# Side-chain changes in a minibinder for a universal stress protein

The starting design is a 65-residue minibinder that lays two helices against a universal stress protein from a Tissierellia bacterium.

Target sequence: MKKLLVPVDGSECSWKAVKTARLFAEAVPAEITVVYVIPDLSMYHAYGRDHTYEKNLYDASRYRAQGILDEAQKLFSDYDAGNVHYITKSGEPAAAIVECAKDNEMDTIVIGSRGMGRMARLLIGSVSSKVVSHAPCSVMVVR

Starting design: HSNLTPAEKKRIANLRKLLGIIEGAIADFKERLKKGKDPERLRKFISQLEEIYKAYKKMLDEVLQ

Co-folded model of the target and the binder:
């Protein structure tokens, strides 16, 4: 049984990665884990004088995570629920993805080539580039 | 330019990272707003995040001077 890790961030490339991973899991026995990495916002604590800003950033971050994972769940609505899992991690996205793949002994990371808010001219984004460079397993980059 | 201290360079990098996180959240919420999901809450979050973005962008601009 293959174990696929699919990082998502709400971008079209990340949804293409989810759909690609599903196609593989329909063709061969596989288990899919969808991960959203919540950015570590603790650094703004050093710069913020307004507790309201910190609260609003946190609330927005939680809402974003919920919405992204809800959207991923819709892409699996007609799929065997026992073969797909949804998790969040906190930290630097590339490092958290690599650590997650290592800790859960993932066979393959399926990741979009670009993230949210990226210029279309870039072939590969910084998160996916770092994941390719540091992953403990095979990485499939989806365009 | 080349007269930035290591502490100033780290502060700039951290502010840019934070602005990138905020920008990504705004982009995601604007996309969902186009899909009509939860428009009042999304507009509120976008407004709050844009205000926060401007405050930290101003801080970054001051460090770069």
């Amino acid at each position: 049984m293959k174990k696929l890790l699919v990082p998502v961030d709400g971008s079209e490339c990340s949804w293409k990665a989810v759909k690609t991973a599903r196609l593989f899991a329909e063709a061969v026995p596989a288990e899919i884990t969808v991960v959203y990495v919540i950015p570590d916002l603790s650094m703004y604590h050093a710069y913020g004088r307004d507790h309201t800003y910190e609260k609003n950033l946190y609330d927005a971050s939680r809402y974003r995570a919920q919405g992204i994972l809800d959207e991923a769940q819709k892409l699996f609505s007609d799929y065997d629920a026992g073969n797909v899992h949804y998790i969040t991690k906190s930290g630097e996205p590339a490092a958290a993805i690599v650590e997650c793949a290592k800790d859960n002994e993932m066979d393959t990371i399926v990741i979009g080539s670009r993230g949210m808010g990226r210029m279309a001219r870039l072939l590969i984004g910084s998160v996916s580039s770092k994941v390719v460079s540091h992953a403990p397993c095979s990485v499939m980059v989806v365009r | 330019h080349s007269n930035l201290t290591p502490a100033e360079k780290k502060r700039i990098a951290n502010l840019r990272k934070l602005l990138g996180i905020i920008e990504g959240a705004i982009a995601d919420f604007k996309e969902r707003l186009k899909k009509g999901k939860d428009p009042e809450r999304l507009r509120k979050f976008i407004s709050q995040l844009e205000e926060i973005y401007k405050a930290y962008k101003k801080m970054l601009d001051e460090v770069l001077q």

At one end of the interface, both binder helices gather around target Tyr47. In the middle, binder Ile22 and Ile52 meet target Leu57. Near the loop joining the helices, binder Phe29 and Phe45 rest on target Ala60 and Tyr63, while binder Asp28 forms a salt bridge with target Arg64.

All structures and binding effects here are computed rather than measured. Each variant changes binder residues in the current lead, initially the starting design, and is compared with that lead.

## p.Asn14Ser, p.Leu15Phe, p.Arg32Tyr, p.Arg41Ser

Q: Asn14 hydrogen-bonds to target Tyr47, which Leu15 also touches. Arg32 rests on target Gly67, and Arg41 on target Tyr63. Is this variant worth pursuing?

A: No, it is predicted to bind far worse. No reliable bound arrangement emerges, and none of the four changes can be blamed individually.

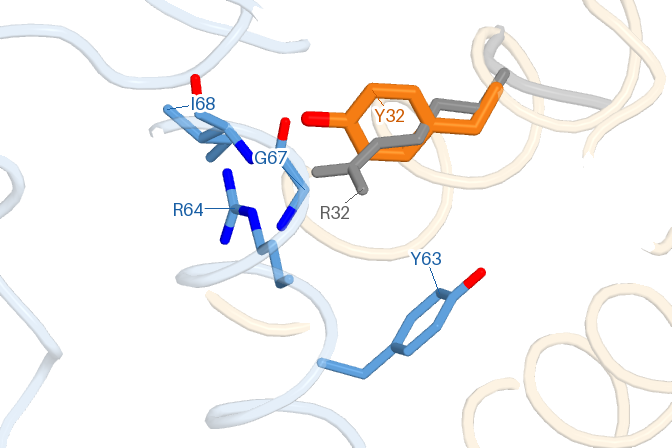
The p.Arg32Tyr change is overlaid on the earlier pose, with the old side chain gray, the new one orange, and target Tyr63, Arg64, Gly67 and Ile68 blue. The close-ups each come from a single predicted structure, whose polar contacts are dashed; the discussion ignores those that don't recur across predictions.

## p.Phe29Leu, p.Phe45Leu, p.Gln48Glu, p.Leu49Phe

Q: The two phenylalanines together cover target Asp59, Ala60, Tyr63 and Arg64. Gln48 touches target Asn56, and Leu49 target Ala60. Is binding preserved, improved or reduced following these changes?

A: Greatly reduced, the model predicts, and the binder's placement becomes uncertain. Removing two rings while adding one nearby may spoil the fit around target Ala60.

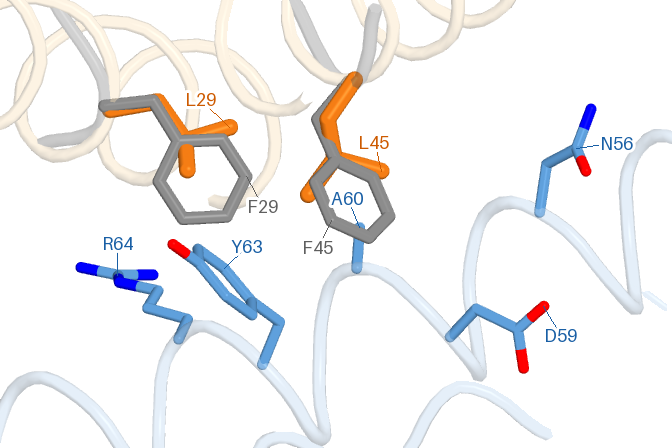
The p.Phe45Leu and p.Phe29Leu changes are overlaid on the earlier pose near target Ala60, Tyr63 and Arg64.

## p.Asn14Gln, p.Phe29Leu, p.Leu42Phe, p.Glu51Asp

Q: Asn14 hydrogen-bonds to target Tyr47, Phe29 and Leu42 share target Tyr63, and Glu51 grazes target Tyr53. Is this variant predicted to strengthen or weaken binding?

A: To weaken it severely, with no dependable pose. The recurrence of p.Phe29Leu makes it a suspect, though it is not tested alone.

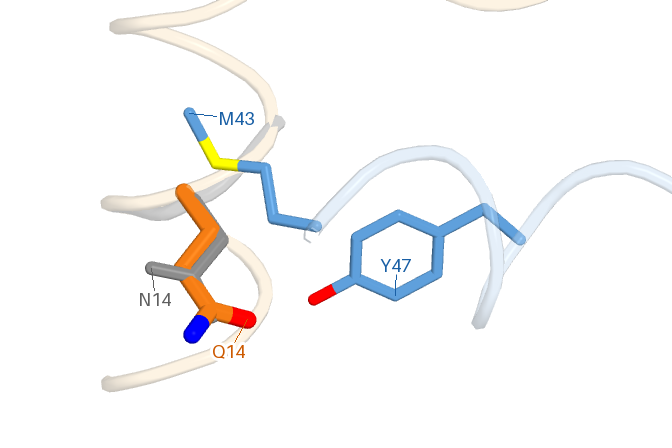
The p.Asn14Gln change is overlaid on the earlier pose beside target Met43 and Tyr47.

## p.Gln48His

Q: Gln48, on the second helix, lies against target Asn56. Is this binder improved by p.Gln48His?

A: It appears not; predicted binding worsens sharply, and the model cannot place the binder reliably. A rigid ring may fit poorly where the flexible glutamine sits.

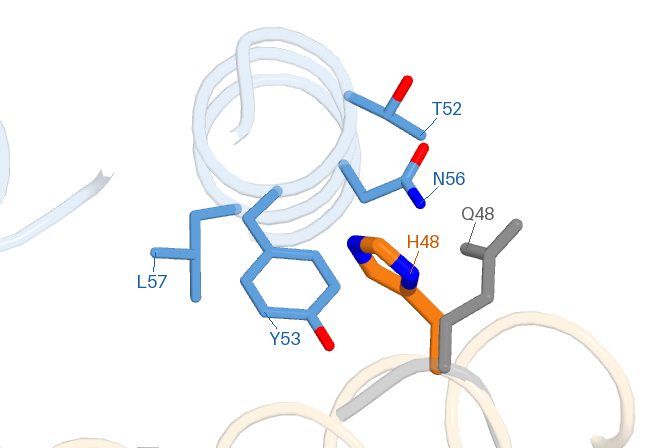
The p.Gln48His change is overlaid on the earlier pose near target Tyr53, Asn56 and Leu57.

## p.Ile21Val, p.Phe29Met, p.Leu42Ala, p.Ala55His

Q: Ile21 touches target Pro39 and Leu41, Phe29 and Leu42 meet target Tyr63, and Ala55 meets target Tyr53. Is binding lost with these changes?

A: Yes, predicted binding declines steeply, leaving no trustworthy pose. Three hydrophobic contacts are trimmed or reshaped while a small one grows, so gaps and crowding could both contribute.

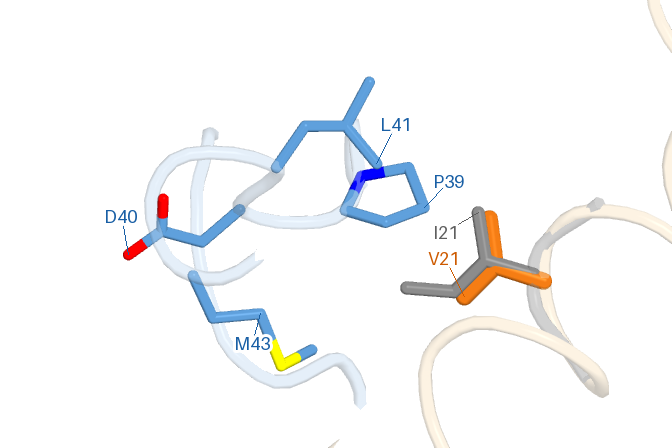
The p.Ile21Val change is overlaid on the earlier pose near target Pro39 and Leu41.

## p.Glu51Leu

Q: Glu51, on the second helix, only brushes target Tyr53. Is the p.Glu51Leu variant worth pursuing?

A: Not for binding, which is predicted to stay about the same, so the change is dropped. Leucine makes no lasting target contact, suggesting that this position contributes little here.

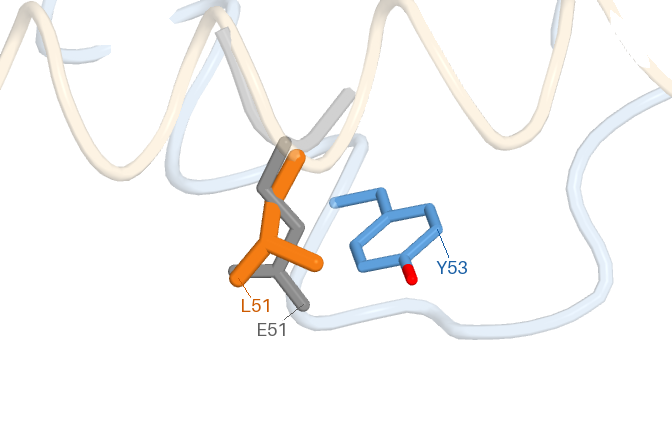
The p.Glu51Leu change is shown beside target Tyr53.

## p.Arg11Lys

Q: Arg11, early in the first helix, leans on target Tyr47. Is binding preserved, improved or reduced following p.Arg11Lys?

A: Improved, according to the prediction, and this variant becomes the current lead. Lysine keeps both the positive charge and the contact with target Tyr47. Its slimmer tip may fit more easily, but the contacts do not explain the gain.

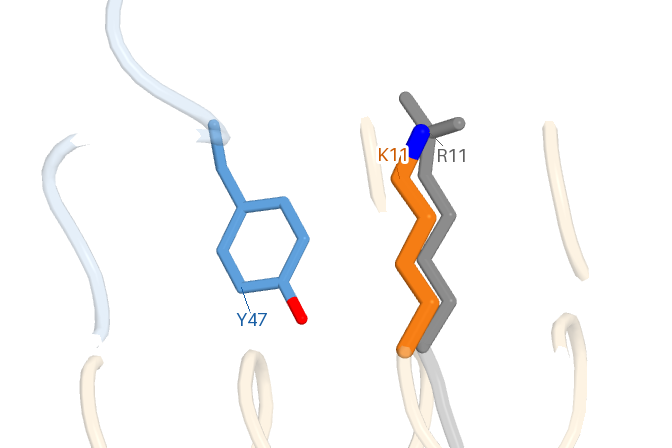
The p.Arg11Lys change is shown beside target Tyr47.

## p.Ile21Leu, p.Glu23Arg, p.Gly24Arg, p.Lys37Ala

Q: Ile21 touches target Pro39 and Leu41, and Glu23 forms a salt bridge with target Arg118. Gly24 skims target Arg64, Met116 and Gly117, while Lys37 sits near target Lys74. Is this variant predicted to strengthen or weaken binding?

A: To weaken it greatly, with no settled pose. Two new arginines near target arginines may create repulsion that outweighs any relief from removing Lys37.

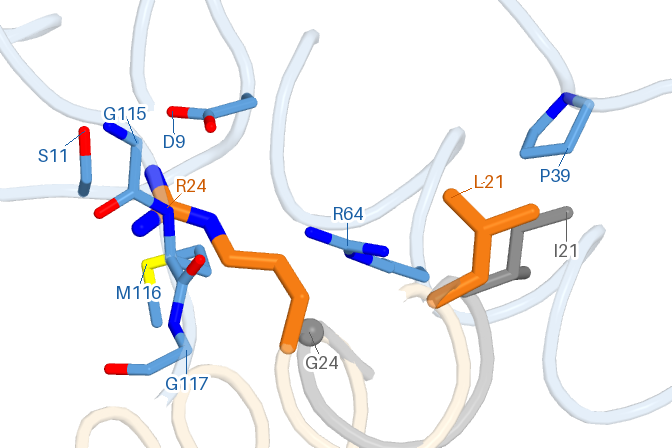
The p.Ile21Leu and p.Gly24Arg changes are overlaid on the earlier pose near target Pro39, Arg64 and Met116.

## p.Phe45Asn

Q: Phe45, on the second helix, spans target Asp59, Ala60 and Tyr63. Is this binder improved by p.Phe45Asn?

A: It appears not; modelled binding is far worse and the pose becomes uncertain. A small polar amide probably cannot replace the broad nonpolar face that phenylalanine offers this target helix.

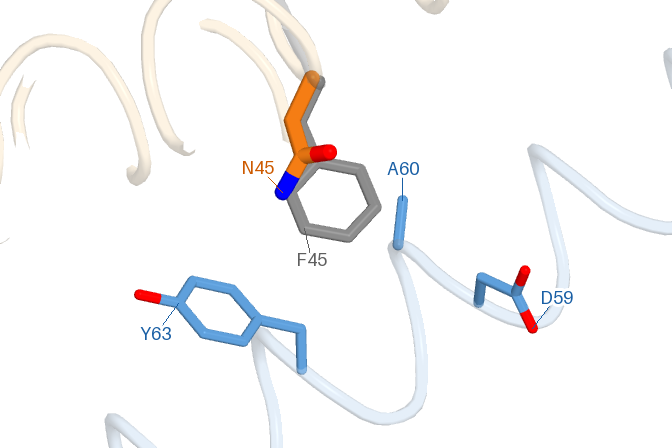
The p.Phe45Asn change is overlaid on the earlier pose against target Asp59, Ala60 and Tyr63.

## p.Ile22Leu

Q: Ile22, on the first helix, presses against target Leu57. Is binding lost with p.Ile22Leu?

A: Yes, predicted binding falls steeply. Leucine only grazes target Leu57, and binder Tyr56 trades contact with target Gly48 for target Arg49. Because the two side chains are isomers, the fit seems to depend on isoleucine's branch close to the backbone.

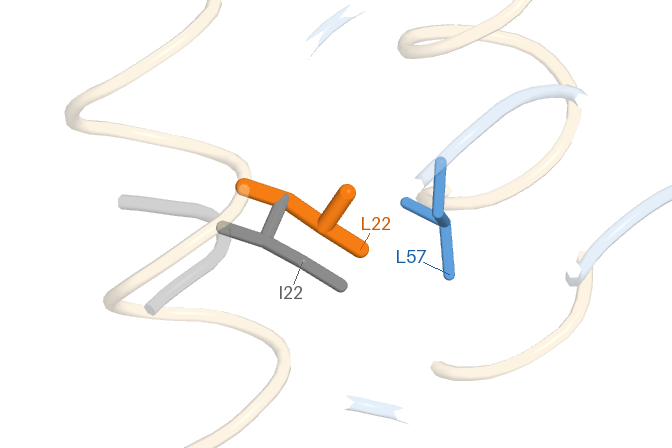
The p.Ile22Leu change is shown beside target Leu57.

## p.Glu23Phe

Q: Glu23, on the first helix, pairs its charge with target Arg118. Is the p.Glu23Phe variant worth pursuing?

A: Not for binding; the prediction is about the same, and the current lead stays. Phenylalanine rests on target Gly117, while binder Tyr56 and Met59 lose touch with target Gly48 and Tyr47, respectively. Either the salt bridge matters little or the new packing offsets the losses.

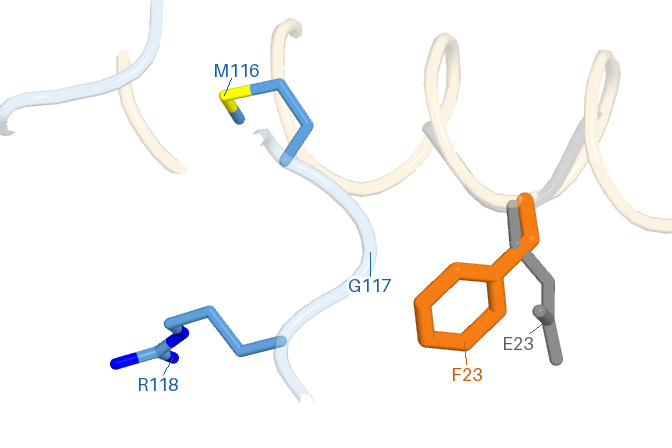
The p.Glu23Phe change is shown with target Met116, Gly117 and Arg118.

## p.Leu18Thr, p.Ala27Leu, p.Lys37Met, p.Ile52Thr

Q: Leu18 touches target Tyr44, Ala27 touches target Met116, Lys37 lies near target Lys74, and Ile52 meets target Tyr53 and Leu57. Is binding preserved, improved or reduced following these changes?

A: Reduced, in the model. Thr52 keeps both partners and adds a hydrogen bond to target Asn56, but Thr18 only brushes target Tyr44 and Leu57. Leu27 and Met37 hold no stable contact. The lost hydrophobic packing may outweigh the new bond.

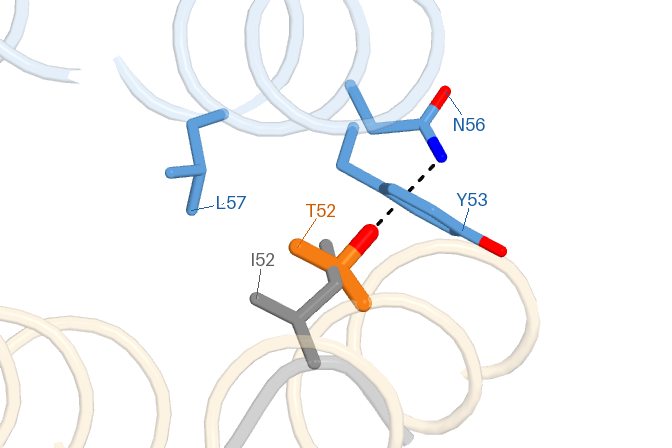
The p.Ile52Thr change is shown with target Tyr53, Asn56 and Leu57.

## p.Leu18Ile, p.Ile22Thr, p.Ala25Lys, p.Glu31Arg

Q: Leu18 meets target Tyr44, Ile22 meets target Leu57, Ala25 skims target Arg64, and Glu31 has no regular partner. Is this variant predicted to strengthen or weaken binding?

A: To weaken it greatly, with no reliable placement. Plausible causes include polarity at the sensitive position 22 and a new positive charge beside target Arg64.

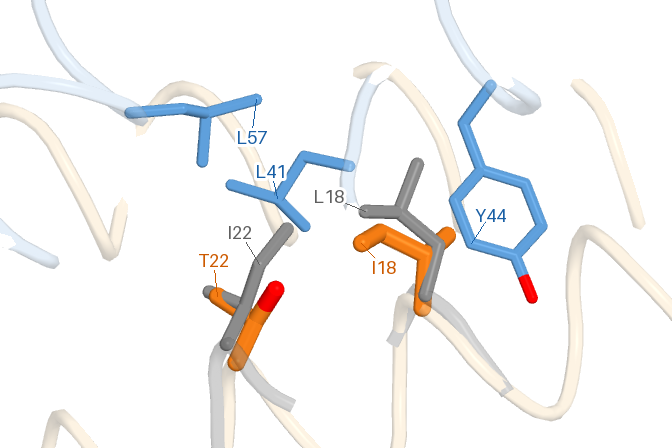
The p.Leu18Ile and p.Ile22Thr changes are overlaid on the earlier pose near target Leu41, Tyr44 and Leu57.

## p.Ala25Trp

Q: Ala25, on the first helix, makes only glancing contact with target Arg64. Is this binder improved by p.Ala25Trp?

A: It appears so; predicted binding improves, and this variant becomes the current lead. Tryptophan reaches target Pro39, Leu41, Ala60, Ser61 and Arg64, probably filling space that alanine leaves between a target loop and helix. There are costs: binder Ile21 loses target Leu41, and binder Arg32 loses a hydrogen bond to the backbone of target Arg64 while approaching its positive charge.

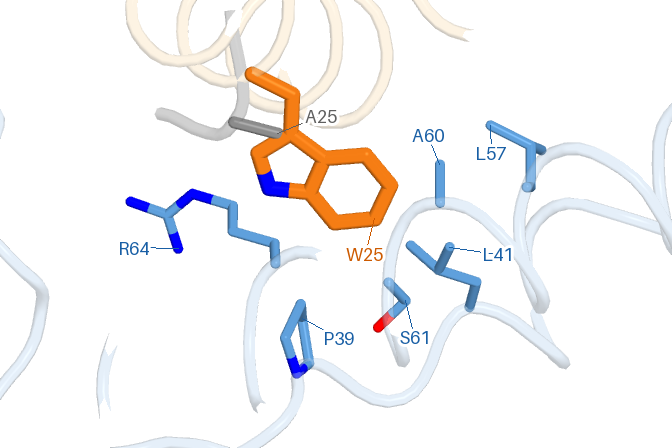
The p.Ala25Trp change is shown among target Pro39, Leu41, Leu57, Ala60, Ser61 and Arg64.

## p.Gln48Asp

Q: Gln48 still lies against target Asn56. Is binding lost with p.Gln48Asp?

A: No, it is predicted to be roughly preserved, and the current lead stays. Aspartate keeps the same contact. A shorter, charged side chain is tolerated, which suggests that histidine's difficulty lies in its shape.

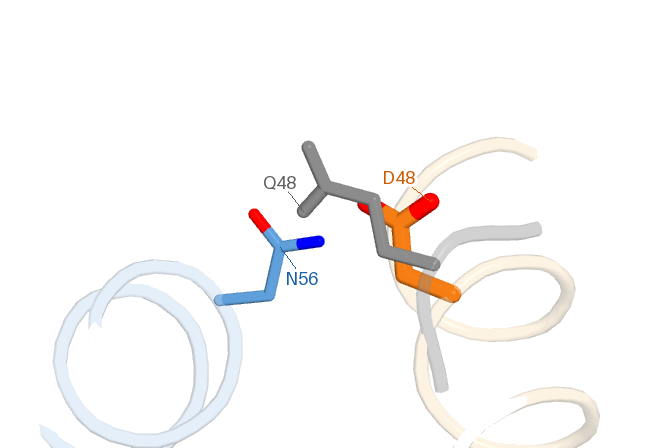
The p.Gln48Asp change is shown beside target Asn56.

## p.Leu15Glu

Q: In the current lead, Leu15 lightly touches target Tyr47. Is the p.Leu15Glu variant worth pursuing?

A: No, it is predicted to bind far worse. The binder adopts a different pose, with Glu15 forming a salt bridge to target Arg64. A charge may be poorly tolerated in leucine's original surroundings, and the new bridge does not appear to compensate.

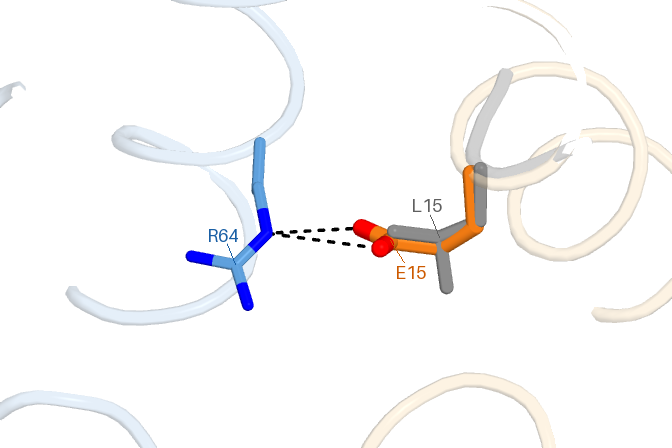
The p.Leu15Glu change is shown beside target Arg64, with the old binder overlaid on the new pose.

## p.Asn14Asp, p.Lys17Arg, p.Gly24Ile, p.Gln48Asp

Q: Asn14 touches target Tyr44 and hydrogen-bonds to target Tyr47. Lys17 grazes target Tyr44, Gly24 has no persistent contact, and Gln48 meets target Asn56. Is binding preserved, improved or reduced following these changes?

A: Improved, the model predicts, making this the current lead. Asp14 keeps the hydrogen bond and joins Arg17 against target Met43. Ile24 reaches target Met116, Asp48 stays on target Asn56, and binder Glu51 gains a hydrogen bond to target Tyr53. Packing against the two nonpolar methionines may explain the gain. Since p.Gln48Asp alone is neutral, the other changes probably matter more, though their effects cannot be separated.

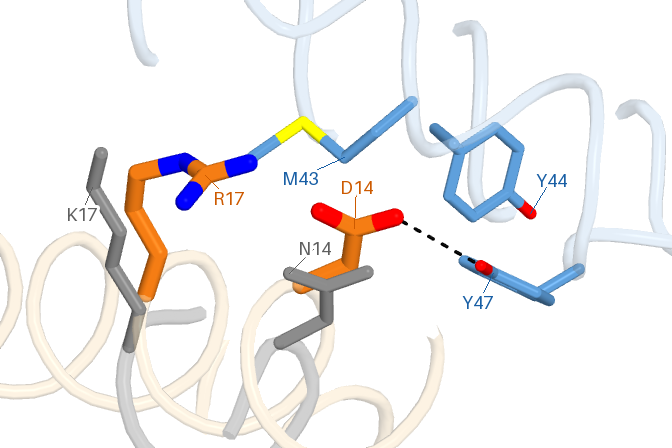
The p.Asn14Asp and p.Lys17Arg changes are shown with target Met43, Tyr44 and Tyr47.

## The final design

This last variant is the best overall, carrying p.Arg11Lys, p.Asn14Asp, p.Lys17Arg, p.Gly24Ile, p.Ala25Trp and p.Gln48Asp. Its predicted binding is far better than the starting design's, and its interface is modelled with confidence.

Final sequence: HSNLTPAEKKKIADLRRLLGIIEIWIADFKERLKKGKDPERLRKFISDLEEIYKAYKKMLDEVLQ

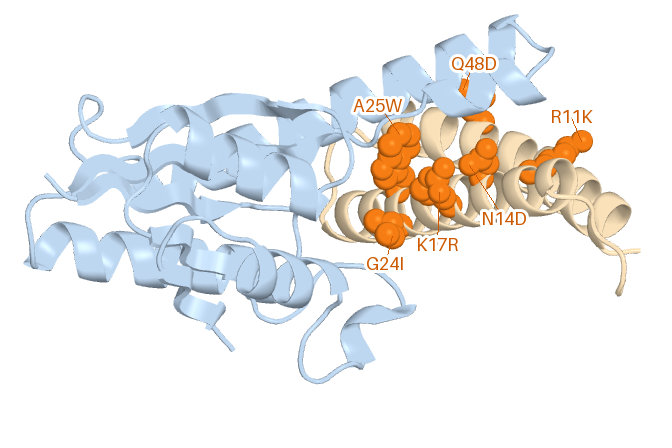
The final complex is shown with the target pale blue, the binder pale orange, and side chains that differ from the start as orange spheres.

## What this target wants from a binder

The predictions favor a closely fitted hydrophobic center. Single changes give the clearest support to tryptophan at binder position 25, between target Pro39 and Ala60; isoleucine at 22, against target Leu57; and phenylalanine at 45, over target Ala60 and Tyr63. Binder Leu18, Ile21, Phe29 and Ile52 extend this surface, although they are tested only in groups.

Around that center, the predictions favor binder Lys11 against target Tyr47. As a set, they also favor hydrogen-bonding Asp14, long-reaching Arg17 and nonpolar Ile24, which together engage target Met43 and Met116. Binder position 48 accepts glutamine or aspartate, while 23 and 51 each tolerate a hydrophobic replacement without predicted gain.

The changes to avoid in the binder are leucine at 22, a small polar residue at 45, histidine at 48 and glutamate at 15. More tentatively, the predictions disfavor thinning the hydrophobic surface or adding positive charge near target Arg64 and Arg118.